Target, an MGMT family protein from Eubacteriales: MPDPGLYGRIYALCAAIPRGKVATYGQLALLCGHPRAARLVGQAMRHAPAGLPCHRVIRADGSMAPGDAFGGQGLQQKMLEDEGVVFLANGHVDLAISRWDGKIYSVPAE

Starting binder, a 72-residue minibinder: SEADRLKRRFDRIGTRIMRNYKRTGDKNAFFNEVDAAFEAIDAAFDEFVAAGGTDLTYDELVATFIDGVRNA

In silico complex, binder last:
């Protein structure tokens, strides 16, 4: 089993994603900053405690998790649309508009 | 070695991504490049293993990339 503290760090980042925004698996892996996170974010999302906004975590191209991940085909998209996330005509999230900017590089000093 | 070349490649990629962000302030471009870098790491590591490479782990290659981003 991976370090439980590592899963806790991934879940804390997930919990921080604002309503109306999304983050990619790679984005969470970088923000977590641990090498093992790169392979674990997907698994962490599949096993996440109830109440975490895991529907806000998406693939690098803006596409949704596999079809039944949130109780059926299209349900993740519906949840995100209800929150105000913007989608392209091809059904992918418009990451230029709706991507969460994270915390690591939002510190006021560059 | 091939392991050393891969580590230097992804250290440079990580460094470039952060330098571009410091220059432009474009957070969305930063994370787009990070996503692309993880895909490139996966592809490069698969090729390394397929060619018989044994002296680099996936986690070491990812760590090198992350350190490049952080230390830039």
């Amino acid at each position: 089993m991976p370090d439980p503290g590592l899963y806790g760090r991934i879940y804390a980042l997930c919990a921080a994603i604002p309503r109306g925004k999304v983050a990619t698996y790679g984005q969470l892996a970088l923000l977590c900053g641990h090498p093992r996170a790169a392979r674990l974010v997907g698994q962490a999302m599949r096993h996440a405690p109830a109440g975490l906004p895991c529907h806000r975590v998406i693939r690098a191209d803006g596409s949704m998790a596999p079809g039944d991940a949130f109780g059926g085909q299209g349900l993740q998209q519906k949840m995100l649309e209800d929150e105000g996330v913007v989608f392209l005509a091809n059904g992918h999230v418009d990451l230029a508009i709706s991507r969460w900017d994270g915390k690591i590089y939002s510190v006021p000093a560059e | 070695s091939e392991a050393d070349r891969l580590k230097r490649r992804f250290d440079r990629i990580g460094t470039r991504i952060m330098r571009n962000y410091k220059r432009t302030g474009d957070k969305n471009a930063f994370f787009n490049e990070v996503d692309a870098a993880f895909e490139a790491i996966d592809a490069a590591f698969d090729e390394f293993v397929a060619a018989g490479g044994t002296d680099l782990t996936y986690d070491e290659l990812v760590a090198t990339f992350i350190d490049g981003v952080r230390n830039a």

The site includes a largely helical stretch of the target from Thr24 to Arg39, together with its Ala60, Arg99 and Asp101. The binder meets it with helices 2 and 3. Target residues are labelled as such below; all others are the binder's. However plausible they look, the structures and binding effects here are computed, not measured.

## Candidate 1

Problem: The A63S variant is predicted to bind better than the starting design. Agree or disagree?

Solution: Disagree; it is about equal. Serine, nearly as small as alanine, still rests against target Pro35 from helix 3. The start remains the working design.

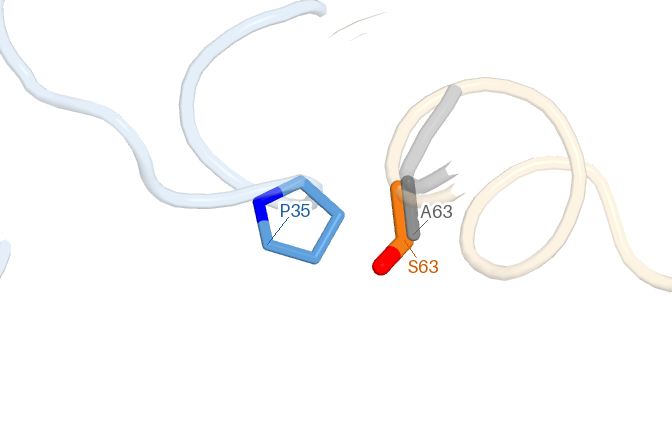
A63S beside target Pro35, with the old side chain gray, the new one orange and target residues blue. These views use one predicted model apiece and draw its polar contacts as dashes; the description keeps to bonds found in a majority of the models.

## Candidate 2

Problem: What do N28Y and V62D do to predicted affinity?

Solution: They lower it sharply. On helix 2, Tyr28 trades a hydrogen bond to target Arg99 for contact with target Leu95 and Ala96. On helix 3, Asp62 only grazes target Pro35 and Ala38, a nonpolar patch that probably suits valine better than a charge.

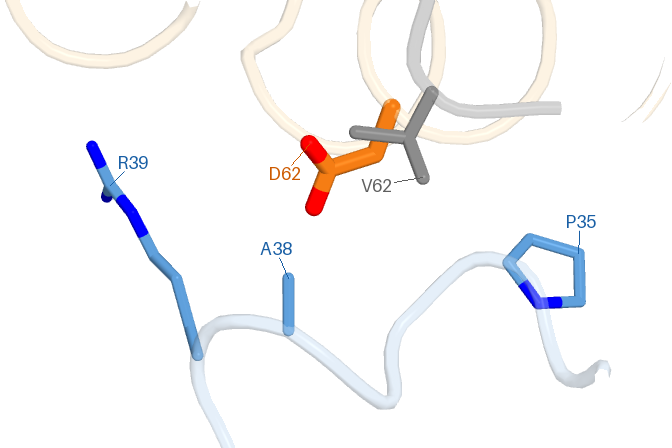
V62D with target Pro35, Ala38 and Arg39.

## Candidate 3

Problem: Do N28L and V69F undermine the working design's predicted binding?

Solution: Yes, they do. Leu28 lies against target Arg99 and Asp101 but cannot hydrogen-bond as asparagine does. Phe69 keeps valine's contact with target Leu30. Either change could be responsible.

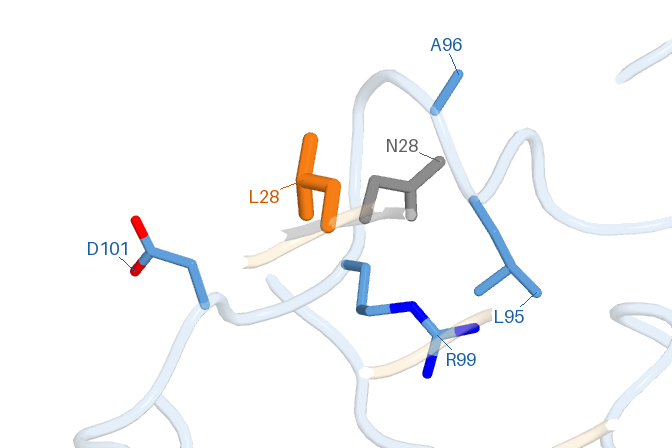
N28L with target Arg99 and Asp101.

## Candidate 4

Problem: A63W with V69W makes a better predicted binder. Agree or disagree?

Solution: Disagree; it is far worse, with no reliable placement on the target. Tryptophans may be too bulky where Ala63 and Val69 meet target Pro35 and Leu30, respectively.

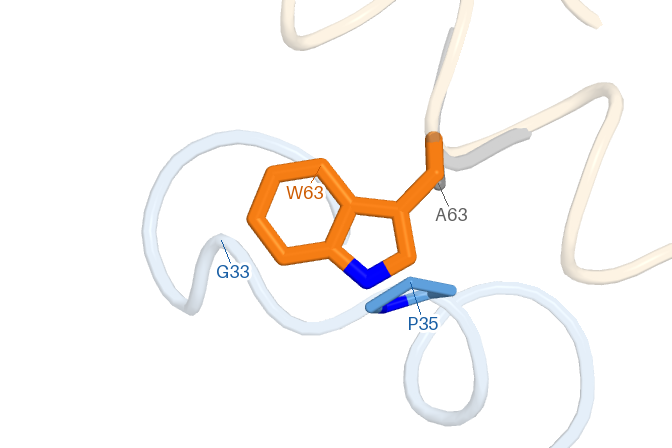
A63W overlaid on the earlier pose, with target Gly33 and Pro35.

## Candidate 5

Problem: Tell me what V62L does to predicted affinity.

Solution: It lowers it greatly, leaving the binding arrangement uncertain. Leucine is as nonpolar as valine but longer, so the fit against target Pro35 and Ala38 seems to depend on shape.

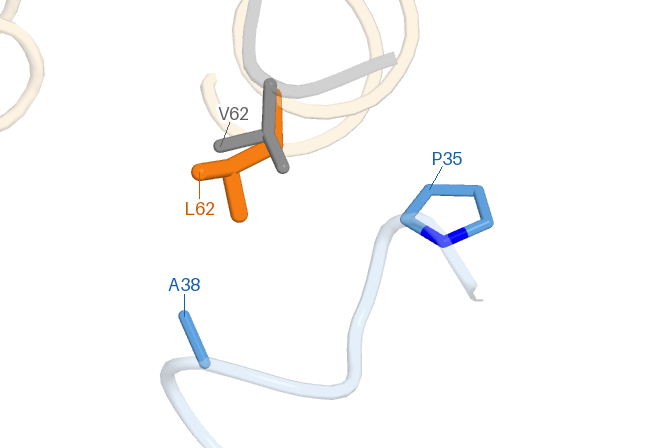
V62L with target Pro35 and Ala38.

## Candidate 6

Problem: Do D35S and Y58L undermine predicted binding?

Solution: Yes, severely, and no dependable complex emerges. Asp35, on helix 2, hydrogen-bonds to target Thr24 and forms a salt bridge with target Arg99; serine lacks its charge and reach. Leucine also replaces the helix 3 ring lying against target Arg39.

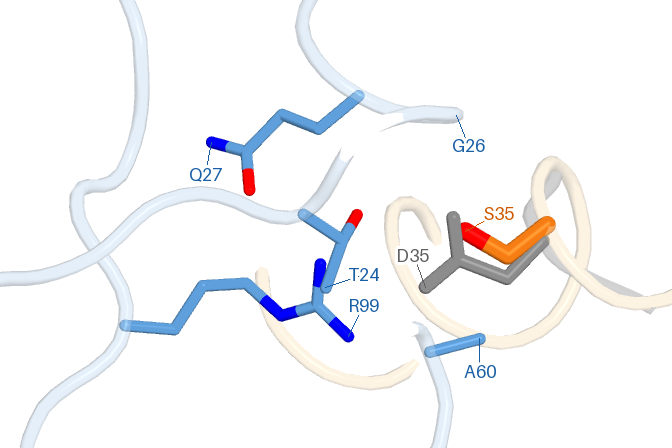
D35S overlaid on the earlier pose, with target Thr24, Ala60 and Arg99.

## Candidate 7

Problem: N28Y with Y58D is predicted to beat the working design. Agree or disagree?

Solution: Disagree; it is worse. Tyr28 again gives up the bond to target Arg99. Asp58 scarcely reaches target Arg39, though Asp59 now pairs with it. The loss is smaller than in candidate 2, suggesting that position 58 accepts aspartate more readily than position 62.

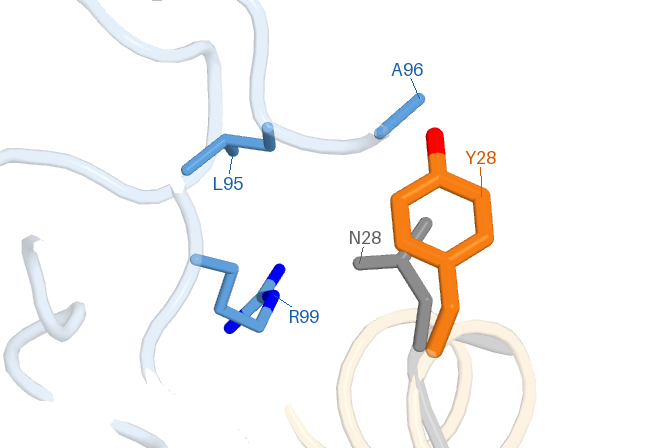
N28Y with target Leu95, Ala96 and Arg99.

## Candidate 8

Problem: What do F31Y and D42E do to predicted affinity?

Solution: They raise it, giving a new working design. On helix 2, Tyr31 keeps the ring against target Gln27 and Arg99 while exchanging target Leu31 for Ile104. Asp42 has no steady partner, but the longer Glu42 forms a salt bridge with target Arg39. Either substitution may supply the gain.

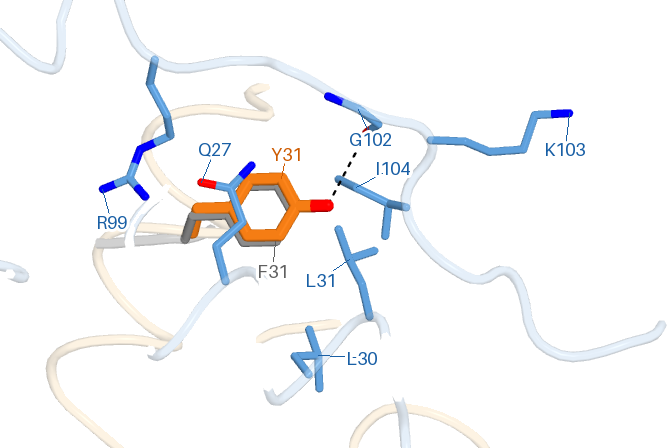
F31Y with target Gln27, Leu31, Arg99 and Ile104.

## Candidate 9

Problem: Do V34T and D35Q undermine predicted binding?

Solution: Yes, heavily; the binder's placement becomes doubtful. Threonine puts a hydroxyl where Val34 meets nonpolar target Leu30, and glutamine removes the charge paired with target Arg99. Both are plausible costs.

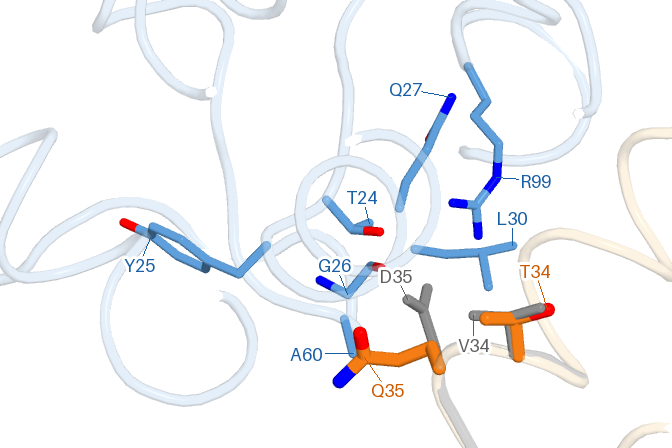
D35Q and V34T overlaid on the earlier pose, with target Thr24, Leu30 and Arg99.

## Candidate 10

Problem: Y31L with V62G improves predicted binding. Agree or disagree?

Solution: Disagree; it weakens it. Leu31 keeps tyrosine's partners and adds target Asp101, but Gly62, lacking a side chain, loses target Ala38 and only brushes target Pro35. Asn28 also loses its bond to target Arg99.

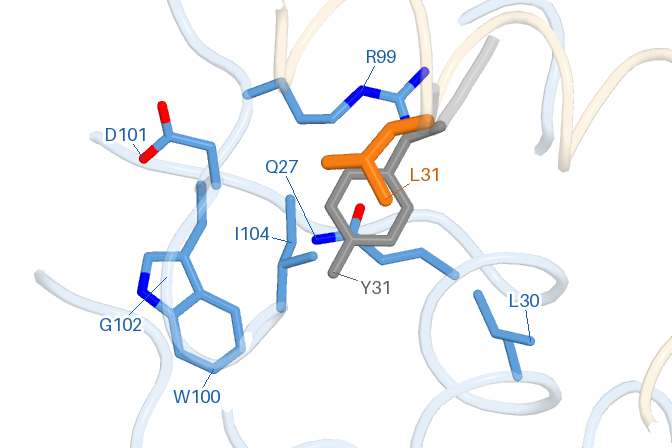
Y31L with target Gln27, Arg99, Asp101 and Ile104.

## Candidate 11

Problem: Tell me what F30Y and F48Y do to predicted affinity.

Solution: They raise it, and both enter the working design. On helix 2, Tyr30 stays against target Leu30, while it and Tyr31 lose target Ile104. Position 48 has no lasting target contact with either ring. The contacts do not explain the gain.

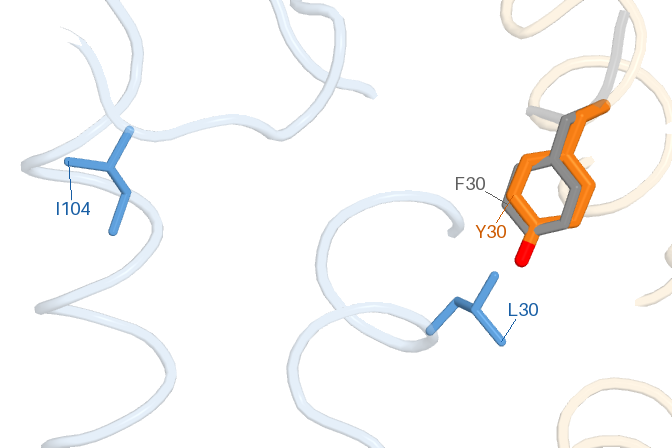
F30Y with target Leu30 and Ile104.

## Candidate 12

Problem: Do E42D and A63Y undermine predicted binding?

Solution: Yes, greatly. Shortening Glu42 breaks the salt bridge to target Arg39. Tyr63 still touches target Pro35, but Tyr58 loses target Ala38, perhaps because the added bulk shifts helix 3.

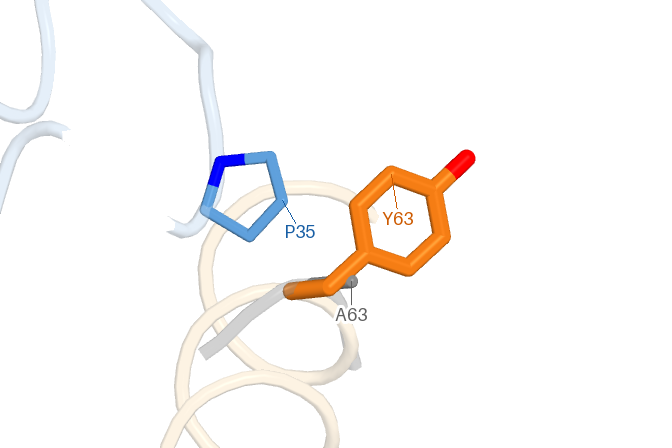
A63Y with target Pro35.

## Candidate 13

Problem: The Y31T variant is the better predicted binder. Agree or disagree?

Solution: Disagree; it is much worse and has no trustworthy docking. Threonine is probably too short to cover target Gln27 and Arg99, which phenylalanine, tyrosine and leucine all reach.

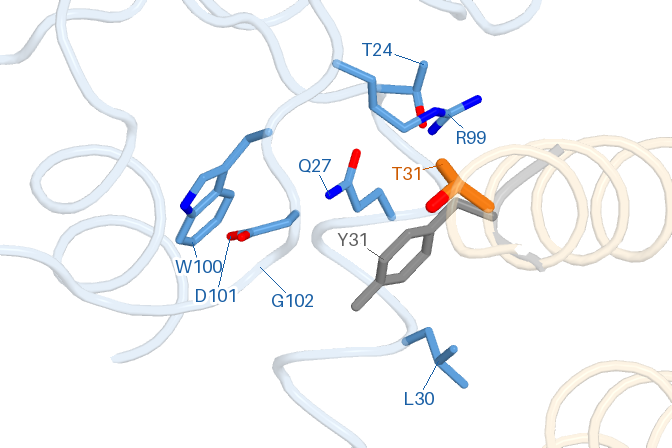
Y31T overlaid on the earlier pose, with target Gln27 and Arg99.

## Candidate 14

Problem: What do K27R and D35N do to predicted affinity?

Solution: They lower it steeply, leaving the complex unresolved. Asn35 keeps aspartate's shape without the charge for target Arg99. Arg27 also replaces a helix 2 lysine that hydrogen-bonds to the backbone of target Asp101, so the cause is not isolated.

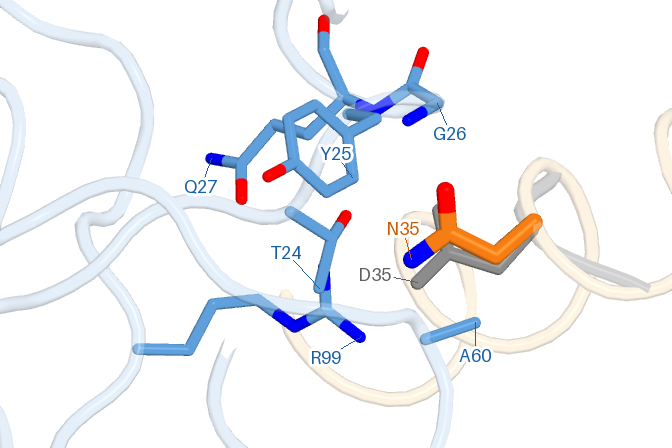
D35N overlaid on the earlier pose, with target Thr24, Gln27 and Arg99.

## Candidate 15

Problem: Do F45D and Y58Q undermine predicted binding?

Solution: No, the candidate keeps pace, though the working design stays. Gln58 loses target Ala38 and hardly meets target Arg39, while Asp45 loses phenylalanine's faint contact with that arginine. Asp59 takes over its salt bridge from Glu42, which may compensate.

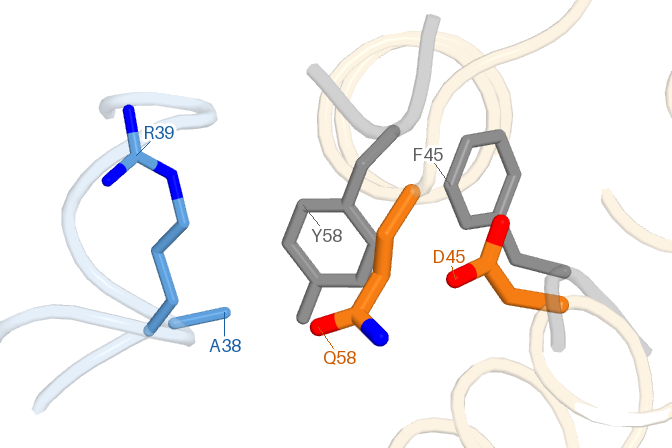
Y58Q and F45D with target Ala38 and Arg39.

## Candidate 16

Problem: N28S with D35N is predicted to beat the working design. Agree or disagree?

Solution: Disagree; it is far worse, with no convincing placement. Both substitutions alter partners of target Arg99. Every candidate that neutralizes Asp35 fares this way, which suggests the charge matters, although each carries a second change.

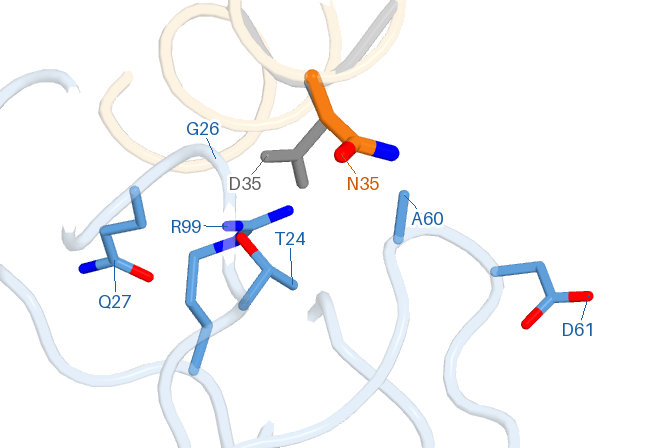
D35N overlaid on the earlier pose, with target Thr24, Gln27 and Arg99.

## Candidate 17

Problem: Tell me what E42W and A63M do to predicted affinity.

Solution: They lower it drastically, and the binding mode is unclear. Tryptophan cannot form the salt bridge to target Arg39, and methionine may crowd target Pro35.

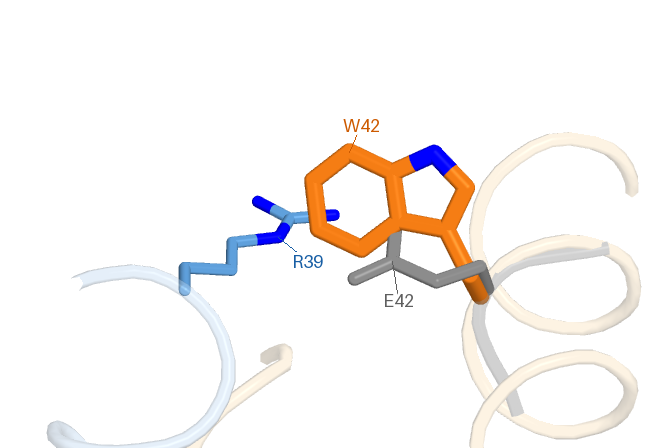
E42W overlaid on the earlier pose, with target Arg39.

## Candidate 18

Problem: Does K27N undermine predicted binding?

Solution: No, it builds on it and is kept. Asn27 still touches target Asp101 but loses lysine's hydrogen bond to its backbone. The contacts leave this improvement unexplained.

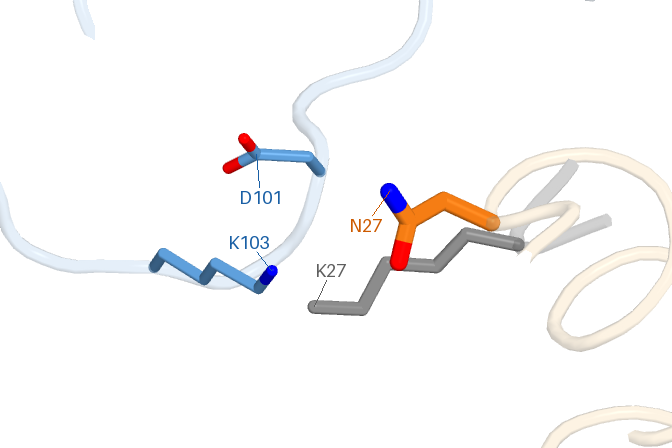
K27N with target Asp101 and Lys103.

## What the target favors

Candidate 18 is the best design, predicted to bind far better than the start, with a confidently modelled interface. It carries K27N, F30Y, F31Y, D42E and F48Y.

Final sequence: SEADRLKRRFDRIGTRIMRNYKRTGDNNAYYNEVDAAFEAIEAAFDEYVAAGGTDLTYDELVATFIDGVRNA

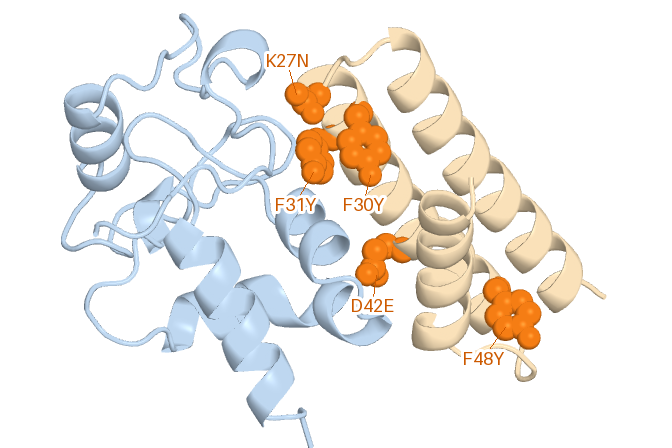
The final complex, with the target pale blue, the binder pale orange and side chains changed from the start as orange spheres.

On helix 2, the predictions favor Asp35 bridging target Thr24 and Arg99, with Asn28 and Asn32 also bonding to that arginine. They favor a large side chain at 31 over target Gln27 and Arg99, and asparagine over lysine at 27. Glu42 reaches target Arg39 where aspartate falls short. Tyr30, Val34 and Val69 gather around target Leu30, and Phe38 covers target Gly26, Ala29 and Ala38, though none of these is tested alone.

On helix 3, the predictions favor compact side chains against target Pro35: valine at 62, and alanine or serine at 63. Position 58 appears more forgiving. They argue against lengthening Val62 or cutting Tyr31 down to threonine and, less certainly because the substitutions come in pairs, against neutralizing Asp35, replacing Asn28, putting charge or glycine at 62, or adding bulk at 63.